# Fitting a minibinder to the strands and helical patch of a Streptomyces DUF3168 protein

A tryptophan on one of the target's strands is the landmark of this site. Around it lie a leucine and glutamine on another strand, a tyrosine-bearing loop and a helical patch containing a proline. The target is a DUF3168 domain-containing protein from an unclassified Streptomyces, possibly just one domain of it, and the binder has 83 residues.

Target sequence: MPLTRANHDLVSVAWLKKVTGLTTVSTTVPEDSGSWWSTGLLQPAVIKGETNRYYQLRSCIVVVHCWAARQDVTSQRPPWGQANELAENVAAACYNPSLFQADSLSLGVPGAPSVRVLQAALIEDPMRAPNDDAHMAHYTTTVQLWWVEKS

Starting binder: GKEEVIEMVKKALGSGEEPPDPAVIMINRFALVIIENKEGKLSVVLFDIKTRKVLEKGLDLDIDEFLDAFDKLLKEYIKLINQ

The predicted pose of the binder on its target:
């Protein structure tokens, strides 16, 4: 019997918020950087989920898009250093096992199960992505997450 | 790599059963391995890759027992890799 499942996108968002301390984590990028320019933005994009719905141990592979912007778009090159730092912090979290201690994550949606992320693995190192916007810098890193669900 | 560590753990446990997509944390010589069997029971194994010995384990546990064992073994794992 298939289990009711936490949404992969929500798990990825919750995990990124926990390990980076950022609140600017979203599956979409607001066109106006006014709400996120000072901290940058993390945008998880799940590219593969677990296909066996009968197992309690779940996983997904997520590309983490790391965006940085200047407040003043008329005078500056994109802040690639800031975008790189965001990606490096996500990658570093995969090698810090203290981040997997003792905490269930709330997914922030009524009725959704809590999750416990047990492991993250770095699949692809941080790398600069093509930037379609002259004032926004864009890096990516790819991770795999494993979790269990608890109601 | 990961596949080789999984085989070492299976051999050390005396299990022939192939686990579906186990989770493995490996830093230096130690691995923390998570396996789910076909009955939906979860195992966590703290493994020394160099000596090929299981240091600690919690086998075939229900989710609540598994999380207690995982927390214990994760703490030991952290201590070992920080030596």
């Amino acid at each position: 019997m298939p289990l009711t499942r936490a949404n992969h996108d929500l798990v990825s968002v919750a995990w990124l918020k926990k390990v980076t301390g950022l609140t600017t984590v979203s599956t979409t990028v607001p066109e106006d950087s006014g709400s996120w320019w000072s901290t940058g933005l993390l945008q998880p994009a799940v590219i593969k989920g677990e296909t066996n719905r009968y197992y309690q141990l779940r996983s997904c592979i997520v590309v983490v898009h790391c965006w940085a912007a200047r407040q003043d778009v008329t005078s500056q090159r994109p802040p690639w250093g800031q975008a790189n730092e965001l990606a490096e912090n996500v990658a570093a979290a995969c090698y810090n096992p203290s981040l997997f201690q003792a905490d269930s994550l709330s997914l922030g949606v009524p009725g959704a199960p809590s999750v416990r992320v047990l492991q993250a693995a770095l699949i692809e190192d941080p790398m600069r992505a093509p930037n379609d916007d002259a004032h926004m810098a864009h890096y990516t890193t790819t991770v795999q997450l494993w979790w269990v669900e608890k109601s | 790599g990961k596949e080789e560590v999984i085989e070492m753990v299976k051999k050390a446990l005396g299990s022939g059963e192939e686990p579906p997509d186990p989770a493995v944390i490996m830093i230096n010589r130690f691995a923390l391995v998570i396996i789910e069997n076909k009955e939906g029971k979860l195992s966590v194994v703290l493994f020394d890759i160099k000596t090929r010995k299981v240091l600690e384990k919690g086998l075939d546990l229900d989710i609540d027992e598994f999380l207690d064992a995982f927390d214990k073994l994760l703490k030991e794992y952290i201590k070992l890799i920080n030596q």

Every structure here is predicted, and every effect comes from comparing computed interfaces, with nothing measured. Each trial edits the best design so far, called the template, and is judged against it.

At the start, binder strand 1 lies along target W146 and Q119, while strands 2 and 3 reach the target's Y55–L57 loop. Binder helix 2 runs from target V148 and K150, past L118, to P97.

## Helix 2 and the neighboring strands

Trial 1. If we introduce P22V+A23W+G40Q+L67Y, we see much looser predicted binding. In the template, binder P22 and A23 sit by target W146, G40 hydrogen-bonds to target Q56 through its backbone, and L67 grazes target R116, L118, V148 and K150. The variant has no reliable docked structure. Crowding is plausible, but no single edit can be blamed.

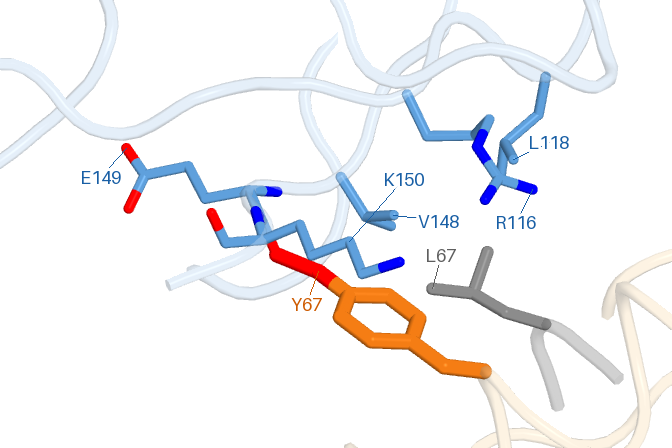
L67Y near target R116, L118, V148 and K150, with the old side chain gray, the new one orange and target residues blue. Dashes in these pictures mark polar contacts in a single prediction; a bond that most other predictions lack is treated as absent in the text.

Trial 2. The L67W variant should bind far less tightly than the template, by prediction. Tryptophan rests against target R116, V148 and K150, which leucine only brushed. Elsewhere, binder I27 and Y77 lose target P97, and L74 loses target F100. The large ring probably levers the binder away from the helical patch.

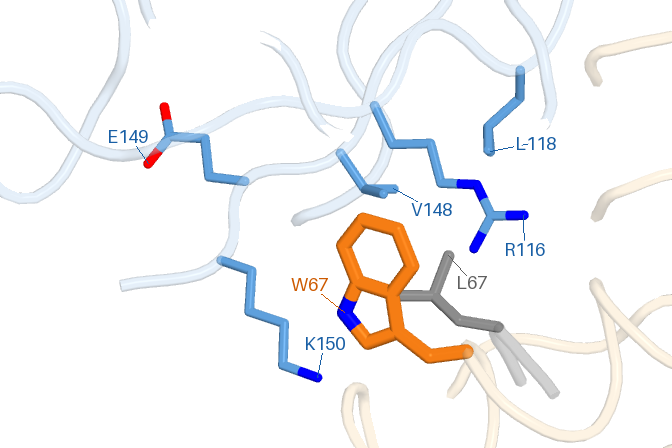
L67W among target R116, L118, V148 and K150.

Trial 3. Computed against the template, I34L is positive for binding. This strand 2 residue keeps target L118 and trades L57 for Q119. Binder D21 also gains a hydrogen bond to target Q144, and L67 settles onto V148. Leucine branches farther from the backbone than isoleucine, which may let the surfaces nest better. I34L joins the template.

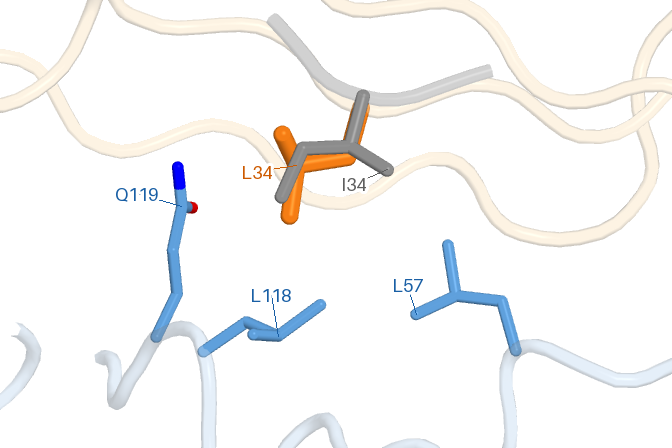
I34L beside target L57, L118 and Q119.

## Strand 1 and the loop before it

Trial 4. P20T seems inconsequential for predicted binding. Threonine leans on target Y55 as proline did, so this loop contact apparently does not need the ring. The template keeps P20.

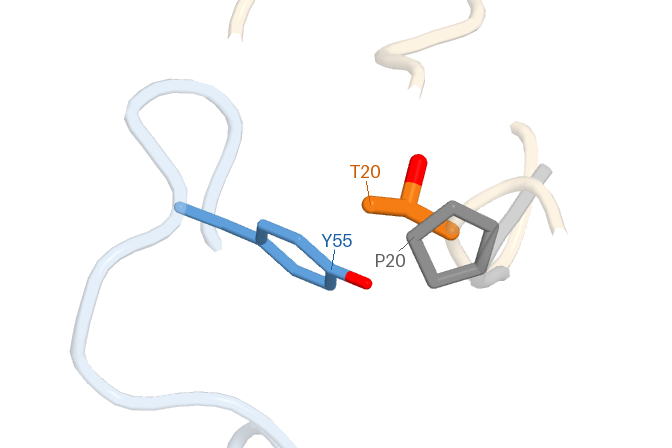
P20T next to target Y55.

Trial 5. If we introduce P22S, modelled binding holds steady. Proline only skims target W146, whereas serine lies against Y55, and binder D21 loses its hydrogen bonds to target Q144 and W146. The gain and losses may cancel, and the edit is not kept.

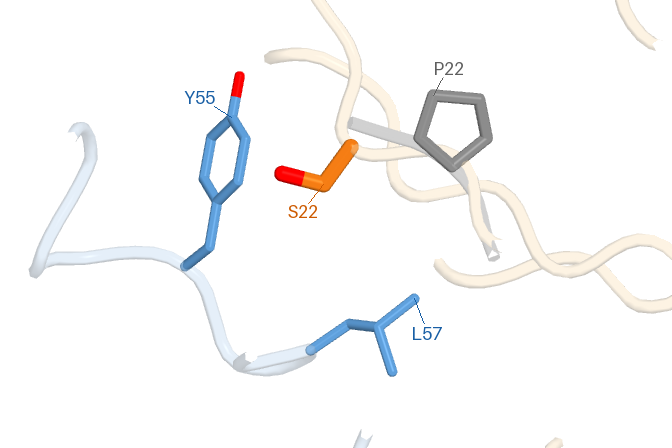
P22S near target Y55 and L57, with the old binder overlaid on the new pose.

Trial 6. D21S+P22S is expected to bind about as well as the template. Binder D21 hydrogen-bonds to target S59, Q144 and W146, but sits near the like charge of E50. S21 sheds that charge and bonds to the target's L57 backbone instead. S22, which has the backbone NH that proline lacks, takes over the backbone bond to W146. The two arrangements look equivalent, and the template stays.

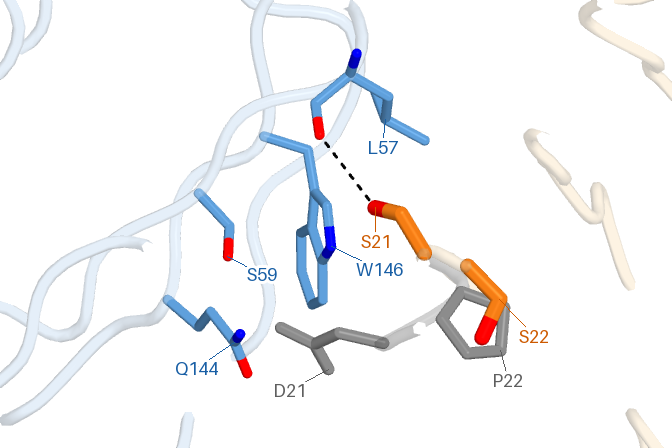
D21S+P22S with target L57, S59, Q144 and W146.

Trial 7. A23T+L42M computes as negative for binding. T23 keeps target W146 and adds packing and a hydrogen bond with Q119, while M42 on strand 3 covers target Q56 as leucine did. Binder D71 gains target A102, but D21 loses its bonds to Q144 and W146, and I27 loses Y95. The branched threonine may displace strand 1, although neither edit is tested alone.

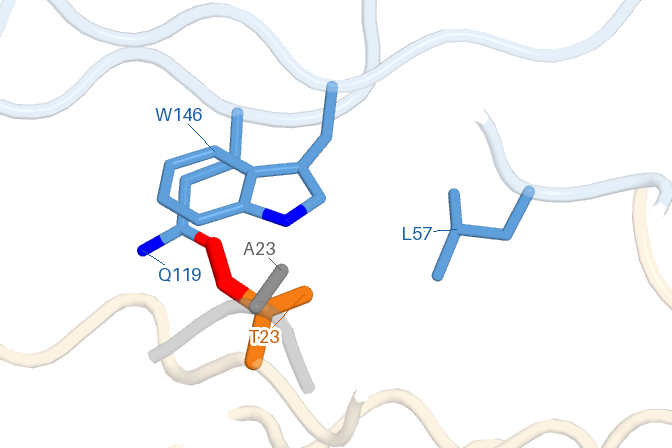
A23T near target L57, Q119 and W146.

Trial 8. D21E appears to make little difference to predicted binding. The longer acid remains near target E50 and loses the hydrogen bonds to S59, Q144 and W146. Those bonds therefore seem to add little overall, perhaps because water satisfies these polar groups about as well. The template keeps D21.

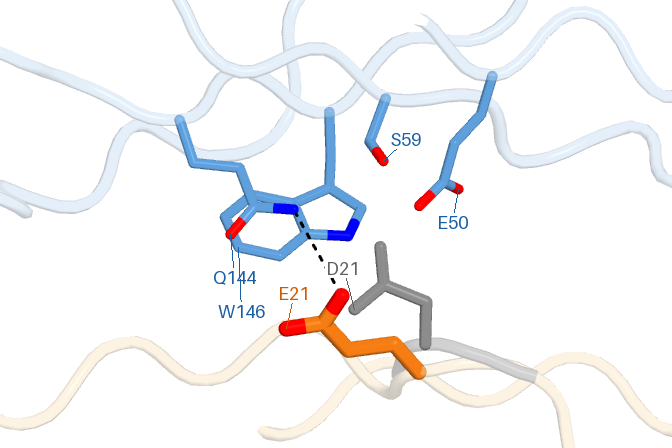
D21E among target E50, S59, Q144 and W146.

## The tyrosine loop and the helical patch

Trial 9. With E36M+D64S+F70D+L74K, predicted binding is far looser. In the template, binder E36 hydrogen-bonds to the backbone of target Q56 and L57, F70 lies on R116 and L118, and L74 on F100 and Q101, while D64 has no consistent partner. The model cannot place the variant with confidence. Losing a good hydrogen-bond acceptor and putting charges on a greasy helix face could both contribute.

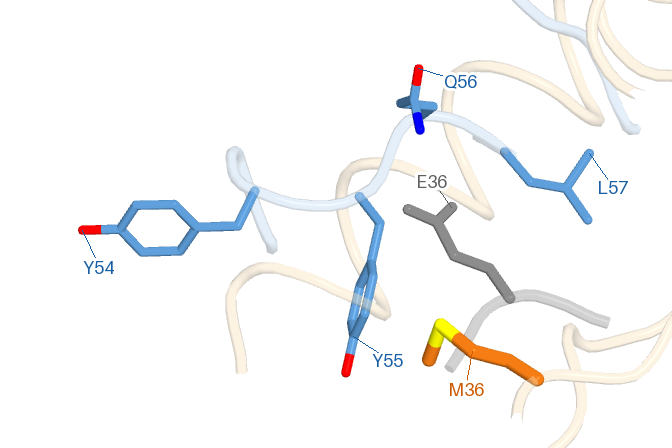
E36M by target Y55, Q56 and L57, with the variant overlaid on the earlier pose.

Trial 10. K38A+L74F should bind less tightly than the template in the model. A38 gives up the loop lysine's faint touch on target Y55. F74 keeps target Q101 but trades F100 for P97. Binder I25 and L32 lose their backbone bonds to target Q119, and I27 loses Y95. The rigid ring may be shifting the binder, though its effect is not isolated.

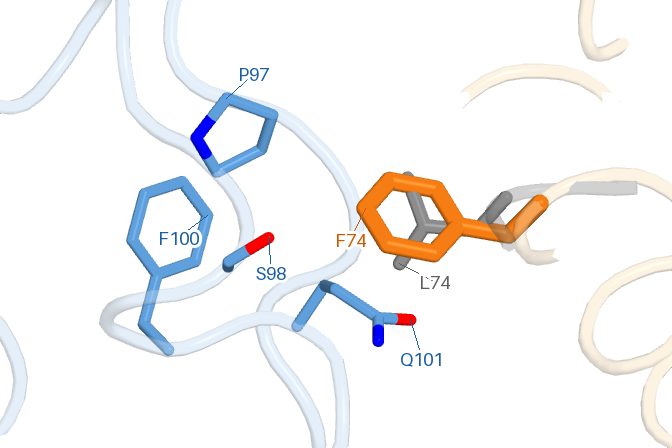
L74F near target P97, F100 and Q101.

Trial 11. Computed against the template, D21S+P22S+G40M+L74I favors binding. The serines again bond to target L57 and W146. M40 preserves glycine's backbone bond to target Q56 and adds a flexible, nonpolar side chain against Y55. I74 keeps target Q101, while binder F70 moves from R116 to F100, and E36 gains another bond to Q56. The serine pair was neutral alone, which points toward M40, I74 or the combination. All four edits enter the template.

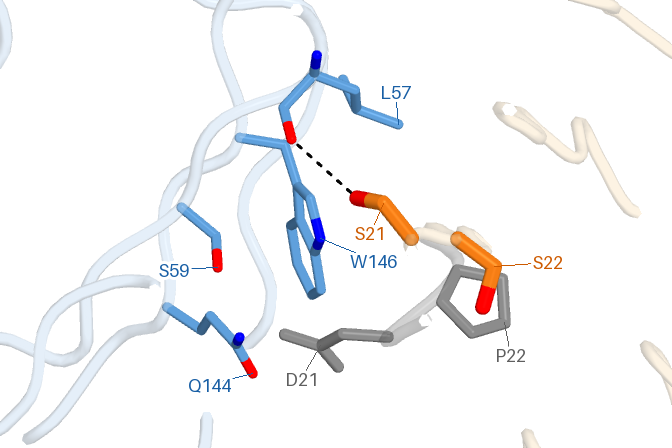
D21S+P22S beside target L57, S59, Q144 and W146.

Trial 12. P20T+I74L seems to leave predicted binding where it is. T20 still meets target Y55, and L74 recovers target F100 as binder F70 lets go of it. M40 loses Y55, and E36 its added bond to Q56. Either aliphatic residue appears acceptable at 74, which hints that M40 mattered in trial 11, although its Y55 contact is dispensable here. Neither edit is kept.

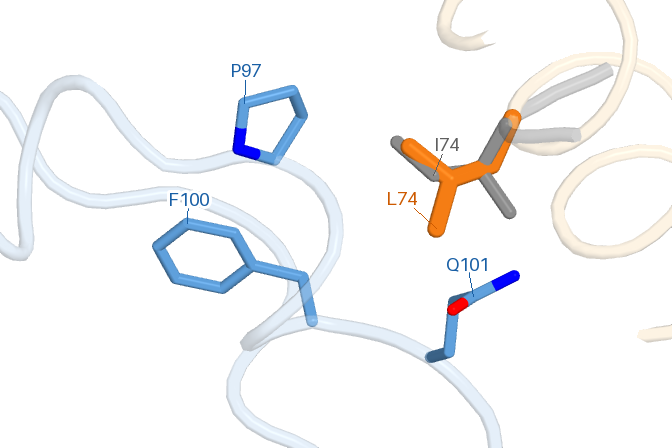
I74L by target P97, F100 and Q101.

Trial 13. If we introduce E36T, predicted binding loosens. Glutamate lies along target Y55 and Q56 and hydrogen-bonds to the Q56 and L57 backbone, whereas threonine hardly reaches L57. Binder S21 and M40 also lose their bonds to this loop. A long side chain ending in a carboxylate can reach backbone NH groups, and here it probably steadies its neighbors too.

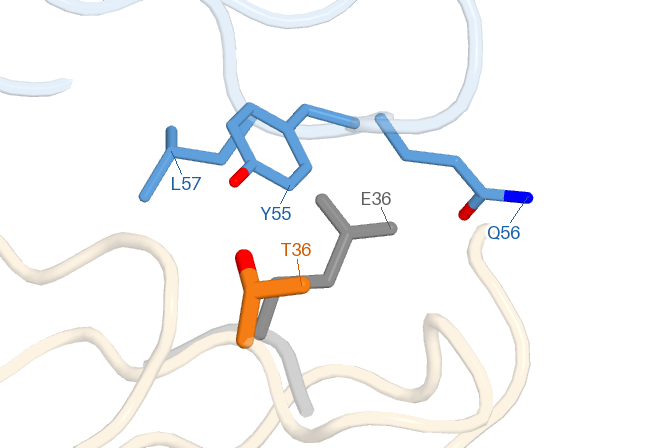
E36T facing target Y55, Q56 and L57.

## Around target L118 and Q119

Trial 14. V24T+L32F+L34E+L42I is expected to bind much less tightly than the template. Before the edits, binder V24 and L32 form backbone bonds to target Q119, L34 sits against L57, L118 and Q119, and L42 covers Q56. No trustworthy complex emerges afterward. Burying a charge at 34 between target leucines is a likely cost, but the other edits may share the blame.

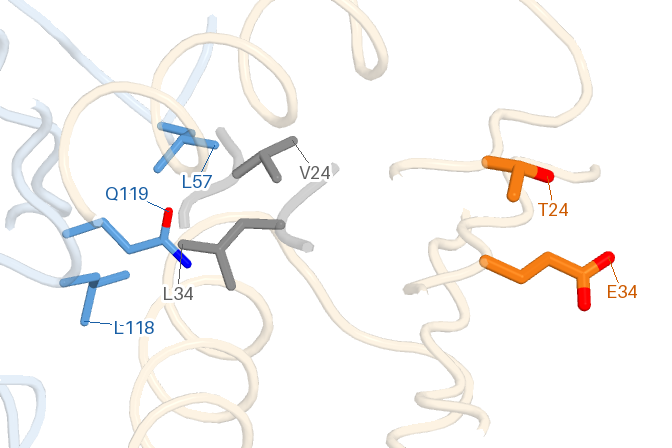
L34E and V24T near target L57, L118 and Q119, with the variant overlaid on the earlier pose.

Trial 15. The computed outcome of I27A+L34Q+F70I+Y77H is strongly negative for binding. In the template, binder I27 and Y77 meet target P97, and L34 and F70 share target L118. The variant's placement is too uncertain to read contacts from. Each edit makes a side chain smaller or more polar, so the combined loss of hydrophobic surface is a reasonable explanation.

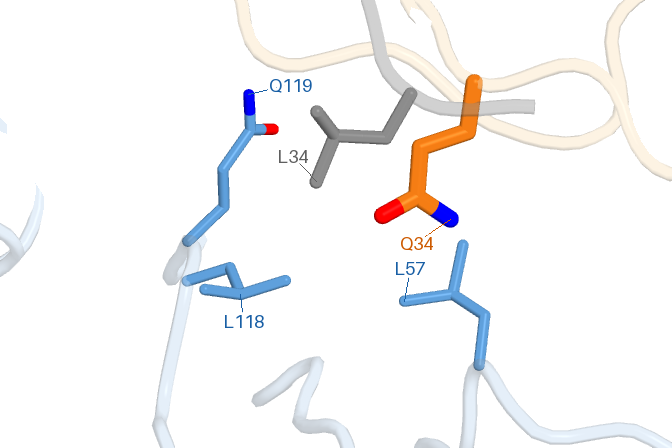
L34Q near target L57, L118 and Q119, with the variant overlaid on the earlier pose.

Trial 16. I63V+F70Y looks neutral for predicted binding. V63 shifts from target V148 to Q56. Y70 stays on target L118 and hydrogen-bonds to its backbone, but leaves F100. Binder L67 gains target R116, while E36 loses a bond to Q56. These exchanges seem to balance, and the template is unchanged.

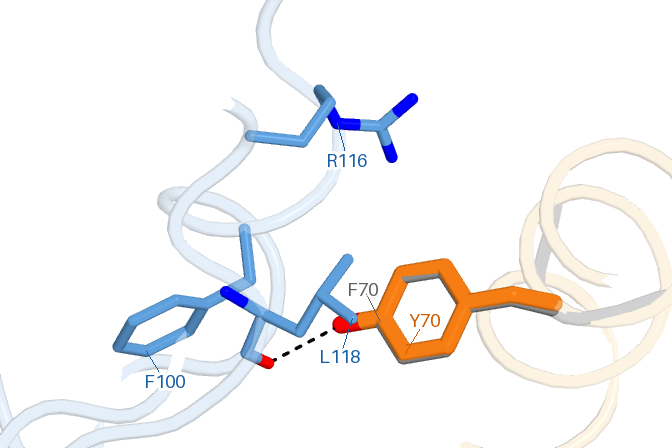
F70Y among target F100, R116 and L118.

Trial 17. If we introduce I25L+V33T, we see tighter predicted binding. On strand 1, L25 keeps isoleucine's packing and backbone bond with target Q119. On strand 2, T33 grazes Q119 just as valine did. The only new contact is binder A23 against Q119, so the contacts do little to explain the gain. Both edits are kept.

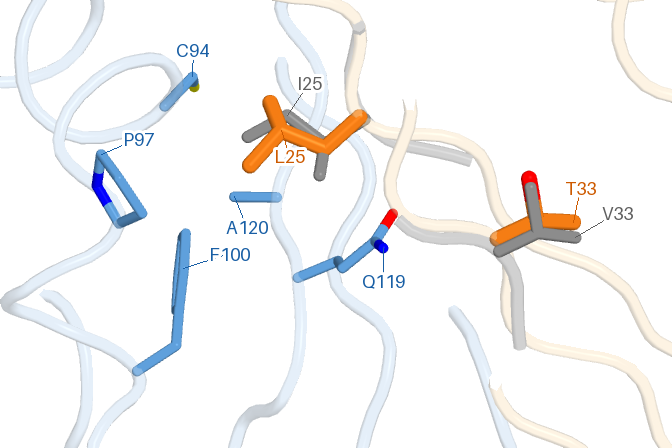
I25L+V33T near target C94, P97, F100, Q119 and A120.

## What the target wants

The best design carries D21S+P22S+I25L+V33T+I34L+G40M+L74I. It is predicted to bind far better than the start, with a confidently modelled interface.

Final binder: GKEEVIEMVKKALGSGEEPPSSAVLMINRFALTLIENKEMKLSVVLFDIKTRKVLEKGLDLDIDEFLDAFDKLIKEYIKLINQ

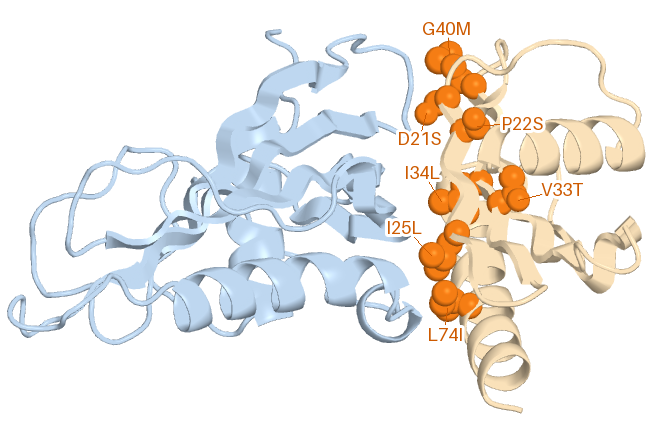
The final complex, with the target pale blue, the binder pale orange and side chains that differ from the start as orange spheres.

The predictions favor a binder whose backbone bonds to target Q119 through positions 24, 25 and 32, with a hydrophobic center over target L118. Leucine beats isoleucine at binder position 34, and phenylalanine or tyrosine fits at 70. At the target's Y55–L57 loop, they favor a long hydrogen-bond acceptor, E36, with methionine at 40 a plausible help.

Binder I27, Y77, I78 and I81 cover target P97, and leucine or isoleucine suits 74. At the edge, binder D64 and D71 form salt bridges with target K150 and R116, though their value is not isolated. Positions 20 to 22 tolerate the small or polar replacements tried.

The clearest things to avoid are tryptophan at 67 and a short threonine at 36. Polar residues at 34, a charge at 70, larger residues at 23, and lysine or phenylalanine at 74 are also suspect, though they appear only alongside other edits.